Designing a minibinder against toxin RelG

How do you grip a site that mixes polar backbone, greasy side chains and positive charge? On toxin RelG, a strand offers backbone hydrogen bonds, while the neighboring helices present hydrophobic and aromatic groups alongside arginine and lysine. A binder has to accommodate them all without stranding polar atoms away from water.

Target sequence: MYKIIFTQRALKDWEKLSRENQNRIAKKLKEYAEEPLKYARKLINPKIGTYRFRIGDYRVIFDVNGENIVILRIGHRKEIYK

Starting binder: SEEEELARRYRRLSRRYREFLPFPSELVLVTSRASNAVRDVLESRGSAEERERLARRARRALREFAEELRRQMRERAEAQQ

Modelled complex:
């Protein structure tokens, strides 16, 4: 069972999201944490993180460390890779 | 006023929460719910019934925030023993 933890930067990203997007993303994170590699895509030559989840137009960039899913960034697909 | 007390309670909890790096997702979620519930109370211009409903929701959300914060603090204290 994976635990989900947020970095300081991920928390800042999270706090900027609308209530609607926070609810949508939280629901999917709970579902994806049961089988994270089933839903994740590995990033090619990334500046940040190893994996991403896709939730609509939003992306959640994360690493896996032991039994922890470490959320690094959360943002819109057009903005998060910059 | 009750609205001001709810806001003060949130700020007290939030100070403790922000020292809790890294942030367990369970704590992030209860914090967000409490923040939204308190904001709804402070921004309400509805009927007395609607304002009372929002206050009940904020009190519940703040209780859940406090309970989860206490749980996480206890877990960290035990891990250091």
């Amino acid at each position: 069972m994976y635990k989900i933890i947020f970095t300081q930067r991920a928390l800042k990203d999270w706090e900027k999201l609308s209530r609607e997007n926070q609810n949508r993303i939280a629901k999917k994170l709970k579902e994806y944490a049961e089988e994270p590699l089933k839903y994740a895509r590995k990033l090619i030559n990334p500046k940040i993180g190893t994996y991403r989840f896709r939730i609509g137009d939003y992306r959640v960039i994360f690493d896996v460390n032991g039994e922890n899913i470490v959320i690094l960034r959360i943002g819109h697909r057009k903005e998060i890779y910059k | 006023s009750e609205e001001e007390e709810l806001a003060r309670r949130y700020r007290r909890l939030s100070r403790r929460y922000r020292e809790f790096l890294p942030f367990p997702s369970e704590l992030v979620l209860v914090t967000s719910r409490a923040s939204n519930a308190v904001r709804d109370v402070l921004e309400s211009r509805g009927s007395a019934e609607e304002r009372e409903r929002l206050a009940r929701r904020a009190r519940r959300a703040l209780r859940e925030f406090a309970e989860e914060l206490r749980r996480q603090m206890r877990e960290r204290a035990e891990a250091q023993q």

All structures here are computed, and every effect on binding is an estimate that has not been tested at the bench.

The 81-residue binder has three helices and initially meets the target through helix 1, helix 2 and the loop between them. Each candidate is made from the best design so far, the parent, and compared with it. Mutations always refer to the binder.

1. P22E in the loop and T31V in helix 2 are together predicted to strengthen binding. E22 lies against target I5 as the proline did, and position 31 has no consistent contact either way. Binder P24 now also meets I5, while binder L21 loosens from target Q8, binder L29 leaves target A26, and binder S25 loses a hydrogen bond to the target I4 backbone. The loop may settle differently, but neither mutation can be credited alone. Both carry forward.

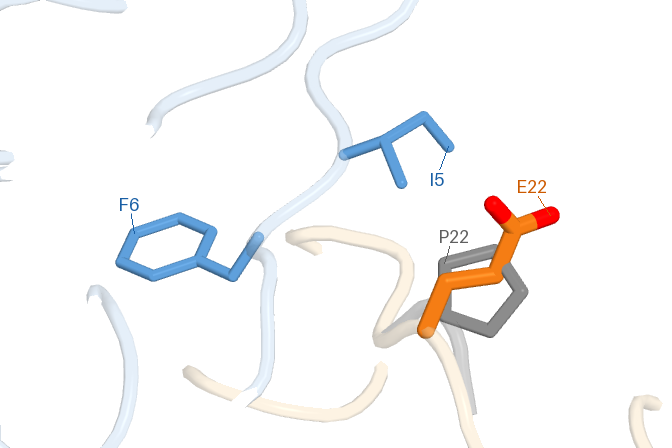
P22E beside target I5 and F6, with the old side chain gray, the new one orange and target residues blue. Only one of the repeated predictions is pictured each time, with dashes for its possible hydrogen bonds; the text follows the consensus of the predictions, so the two can differ.

2. Y17E in helix 1 with D40E in helix 2 gives a large predicted loss. In the parent, Y17 rests on target L11 and D40 forms a salt bridge with target R19. The candidate cannot be placed reliably on the target. Trading a ring for a charge beside leucine is a plausible cause, though lengthening the acid could also matter.

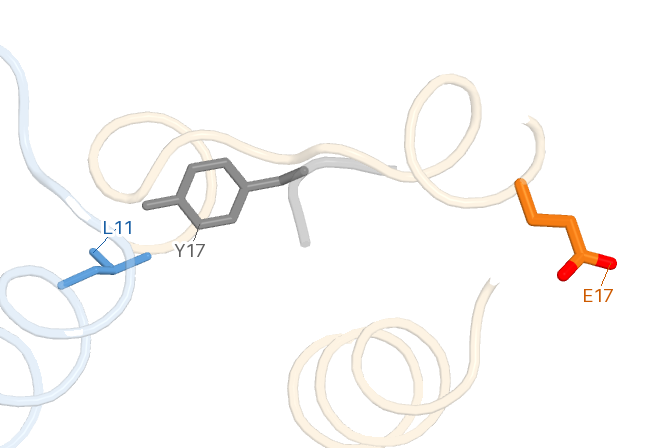
Y17E near target L11, overlaid on the parent's pose.

3. With L21I in the loop, the binder is predicted to bind much more weakly. Both leucine and isoleucine only graze target Q8, so the contacts do not explain the drop. Branching closer to the backbone might disturb the loop's shape.

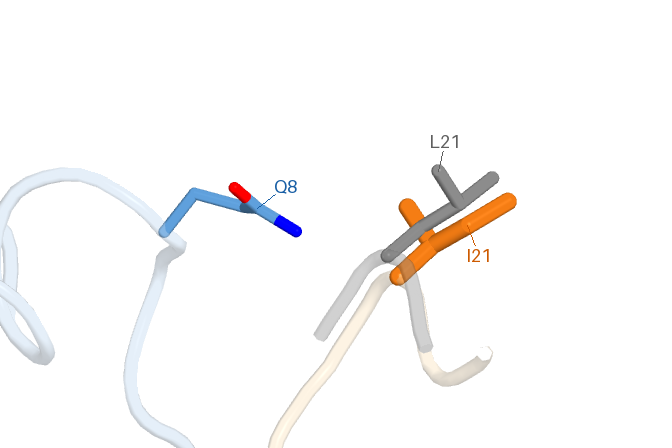
L21I beside target Q8.

4. L21H and P24K in the loop, plus S32L in helix 2, make the modelled interaction far weaker. No dependable pose emerges. Leucine cannot keep the hydrogen bond from S32 to target W14, and lysine replaces a rigid proline that lay against target I5. The histidine, at a position skimming target Q8, could contribute too.

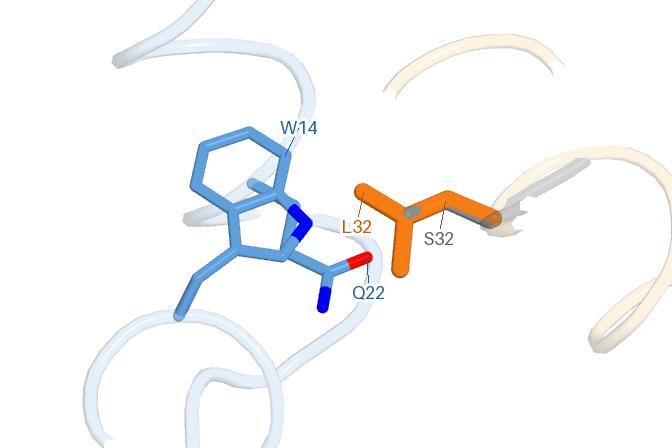
S32L near target W14 and Q22, overlaid on the parent's pose.

5. The loop mutation F23R is predicted to weaken binding sharply. The parent's F23 nestles among target F6, T7, Q8 and L11 while its backbone hydrogen-bonds to that of F6. With arginine, the binder's position becomes uncertain. A flexible, charged side chain is probably a poor substitute for a flat hydrophobic ring here.

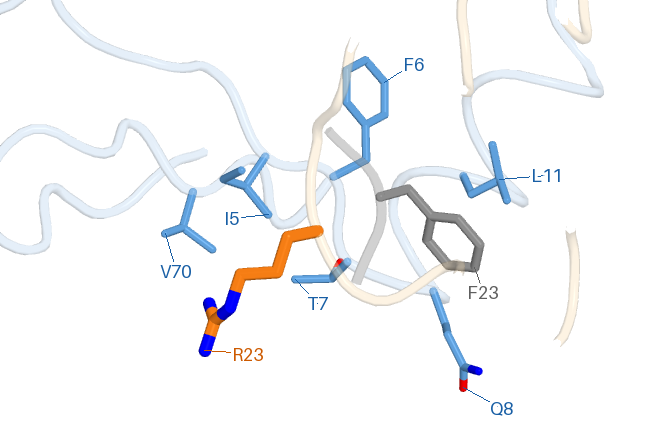
F23R near target F6, T7, Q8 and L11, overlaid on the parent's pose.

6. S32T in helix 2 brings a predicted gain. Threonine preserves the hydrogen bond to target W14, and its extra methyl may fill space or steady the hydroxyl. The only new contact puts binder R57 near target R19, a meeting of like charges that hardly explains the improvement. T32 joins the parent.

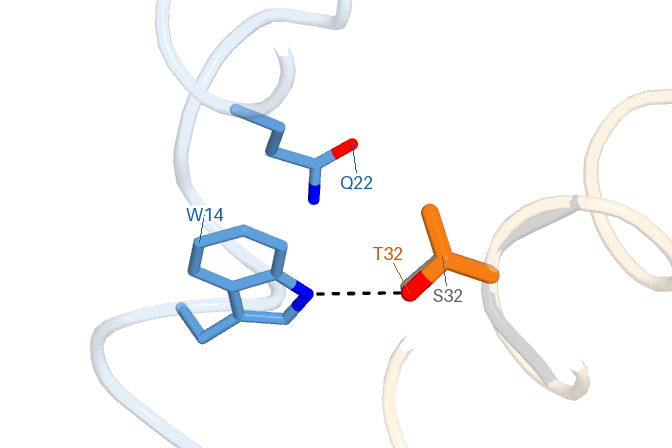
S32T beside target W14 and Q22.

7. Combining E22M in the loop with R39M and D40M in helix 2 yields a binder predicted to bind far worse. Its placement is unreliable. Removing R39 should relieve repulsion from target R19, but removing D40 sacrifices the salt bridge to that same arginine. Position 22, against target I5, changes too, so the cause stays open.

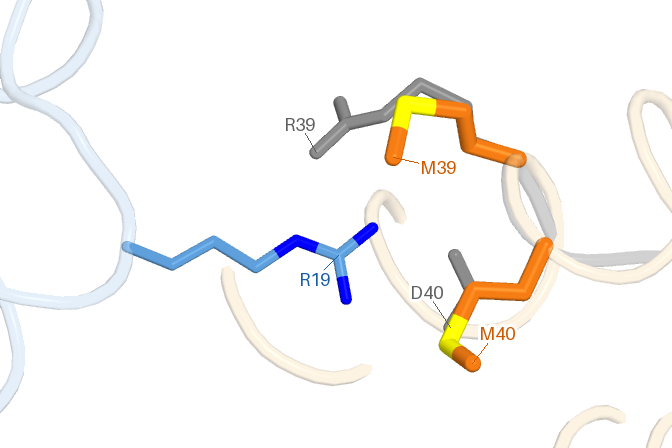
R39M and D40M near target R19, overlaid on the parent's pose.

8. Pairing F23R in the loop with Q80A in helix 3 produces a steep predicted loss. Q80 has no lasting target contact in the parent, and the candidate finds no convincing pose. Losing the ring beside target F6 and L11 is probably sufficient, given candidate 5.

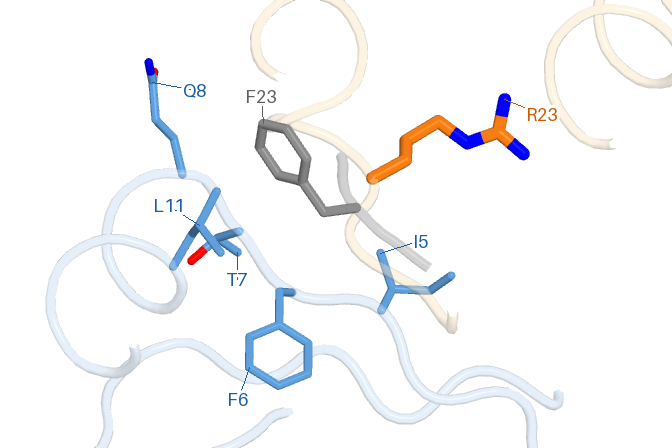
F23R near target F6, Q8 and L11, overlaid on the parent's pose.

9. L21I and F23Y in the loop, with E75N in helix 3, are predicted to weaken binding. Y23 keeps the backbone hydrogen bond and the packing with target F6, Q8 and L11, but gives up T7. I21 still brushes target Q8, and position 75 loses its faint contact with target K3. Since L21I alone was already unfavorable in an earlier parent, tyrosine cannot simply be blamed.

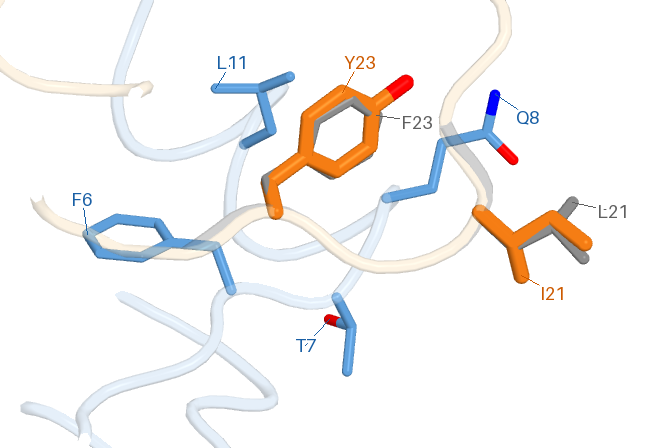
F23Y and L21I with target F6, T7, Q8 and L11.

10. F23R by itself, now in the parent carrying T32, is predicted to bind much more weakly. Again the model cannot settle on a pose. Threonine at 32 apparently cannot make up for the ring's packing around target F6 and L11.

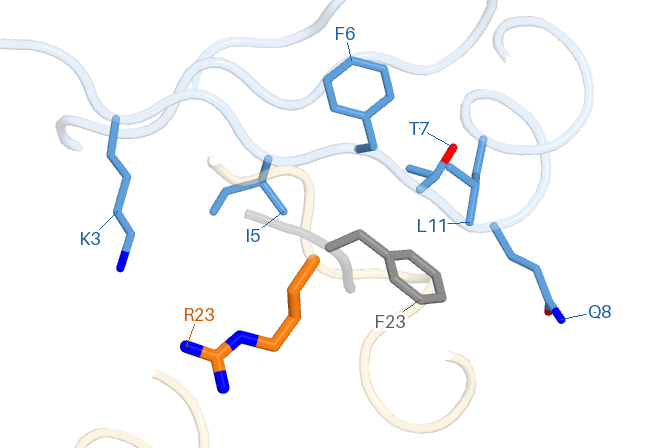
F23R near target I5, F6, T7, Q8 and L11, overlaid on the parent's pose.

11. With T32G in helix 2, the modelled interaction gets much weaker. The hydrogen bond to target W14 disappears and the binder shifts, leaving G32 just grazing target T7. Binder R18 loses its salt bridge to target E15, and binder P24 and S25 stop packing with target I5 and I4, respectively. T32 seems to help position the whole interface, although glycine may also loosen the helix.

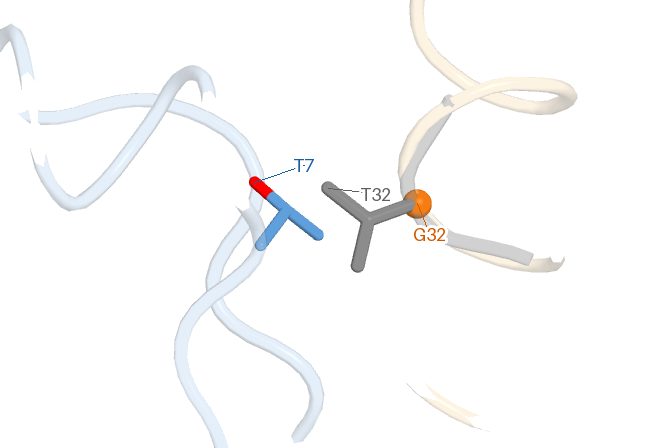
T32G near target T7, with the parent binder overlaid on the new pose.

12. L29I in helix 2 leads to a large predicted loss. Binder L29 leans on target W14, whereas isoleucine makes no sustained target contact. The two are similarly hydrophobic, so shape is the likely issue: leucine branches farther out, where it can meet the indole.

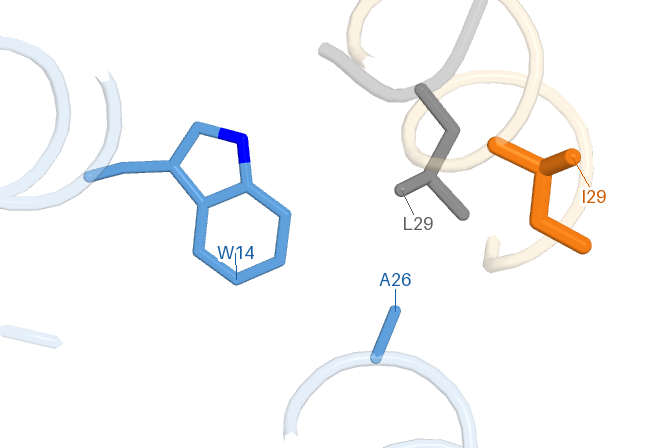
Binder L29I with target W14 and A26.

13. Y17R in helix 1, with V28I and D40Q in helix 2, is predicted to bind far worse. There is no trustworthy pose to inspect. The mutations remove the ring against target L11, enlarge a valine fitted among target F6, L11 and W14, and neutralize the partner of target R19. Any of these could hurt.

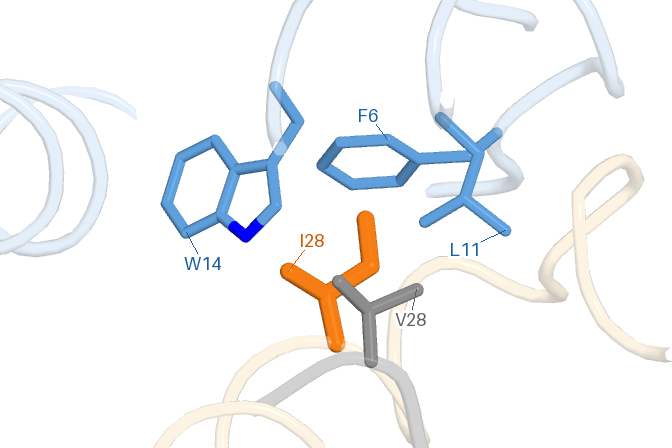
V28I near target F6, L11 and W14, overlaid on the parent's pose.

14. F23Q in the loop, plus S35R and N36H in helix 2, greatly weakens predicted binding. The docking is uncertain. Glutamine lacks the ring that covered target F6 and L11, echoing the arginine results. However, histidine also replaces an asparagine resting on target R19, and R35 adds positive charge at a position with no regular contact before.

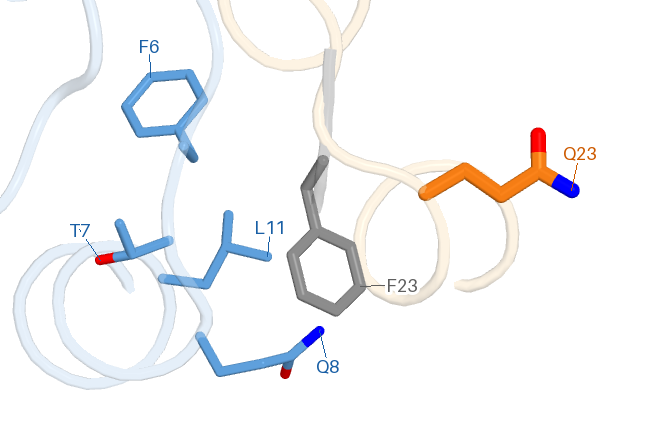
F23Q with target F6, T7, Q8 and L11.

15. For S25D and T32S, both in helix 2, the predicted loss is large. The complex has no well-defined arrangement. Serine at 32 supported a pose in earlier parents, which casts suspicion on D25. That position packs with target I4 and F6 and pairs with the I4 backbone, a setting where a carboxylate would probably be costly to bury.

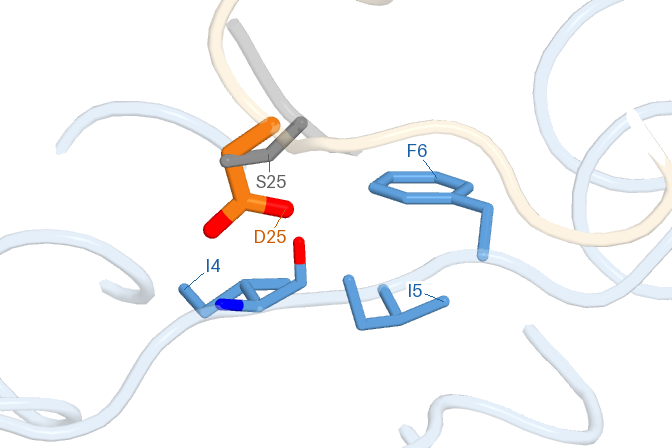
S25D near target I4, I5 and F6, overlaid on the parent's pose.

16. L21N and P24M in the loop, with T32W in helix 2, leave the modelled interaction far weaker. No credible pose results. A bulky tryptophan replaces the hydroxyl that bonded to target W14 and may crowd it. The loop residues beside target Q8 and I5 change as well, so the effects cannot be separated.

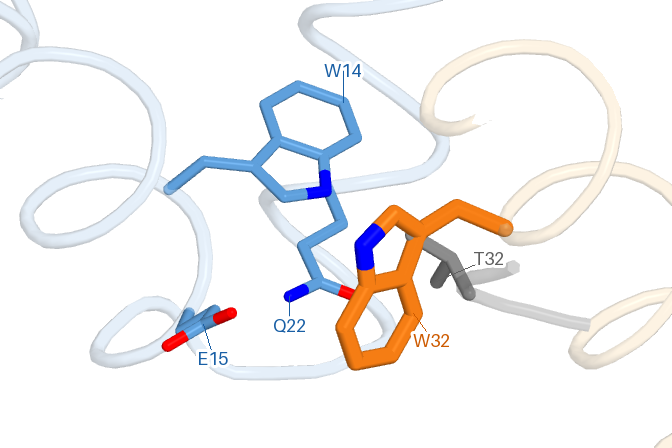
T32W with target W14, E15 and Q22.

17. With S25I and E26D in helix 2 and R76Q in helix 3, the binder is predicted to bind more tightly. I25 retains the backbone hydrogen bond to target I4 and the packing with I4 and F6, and now reaches target L29. Binder L29 regains target A26. D26 lightly touches target K30, which E26 did not, and position 76 remains without a stable contact. Fuller hydrophobic packing is a plausible explanation, though S25I is never tested alone. All three carry forward.

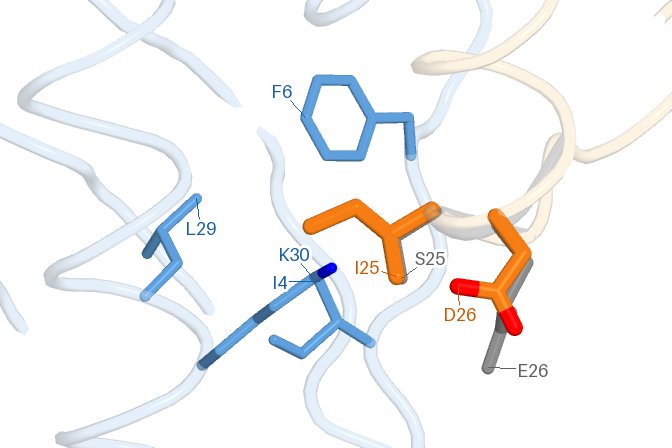
S25I and E26D with target I4, F6, L29 and K30.

18. I25Y, V28H and N36S, all in helix 2, are predicted to weaken binding severely. The binder no longer has a reliable placement. Tyrosine may be too large for the space by target I4, F6 and L29, and histidine brings polarity and bulk against target F6, L11 and W14. Serine also shortens the side chain that met target R19.

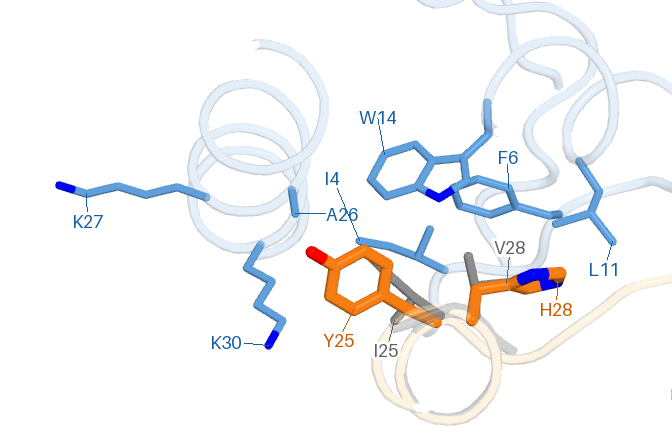
I25Y and V28H near target I4, F6, L11 and W14, overlaid on the parent's pose.

The best design overall is candidate 17, carrying P22E, S25I, E26D, T31V, S32T and R76Q. It is predicted to bind far better than the start, with a confidently modelled interface.

Final binder: SEEEELARRYRRLSRRYREFLEFPIDLVLVVTRASNAVRDVLESRGSAEERERLARRARRALREFAEELRRQMREQAEAQQ

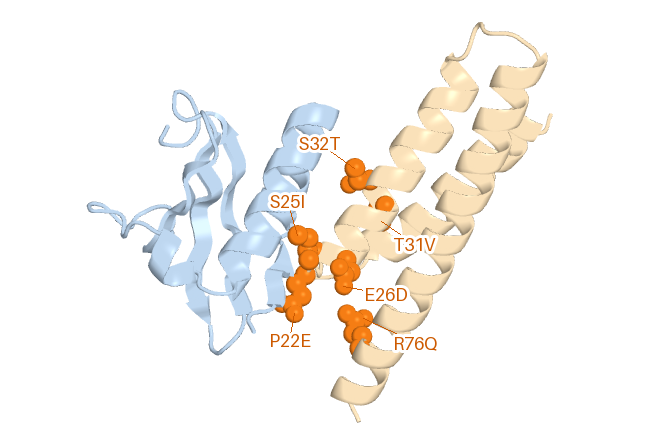
The final complex, with the target pale blue, the binder pale orange and side chains that differ from the start as orange spheres.

So what does RelG want? The predictions favor a binder whose backbone at positions 23 and 25 pairs with target F6 and I4, surrounded by well-fitted hydrophobic side chains. Single mutations support phenylalanine at 23, leucine at 29 and threonine at 32, whose hydroxyl bonds to target W14. They also favor leucine over isoleucine at 21, despite its scant contact.

The evidence is less direct, coming from combined mutations, for compact aliphatic residues at 25 and 28, an aromatic at 17 against target L11, and aspartate at 40 opposite target R19. The models argue against arginine at 23, glycine at 32 and isoleucine at 29, and more tentatively against charge at 17 or 25 and bulky rings at 25, 28 or 32.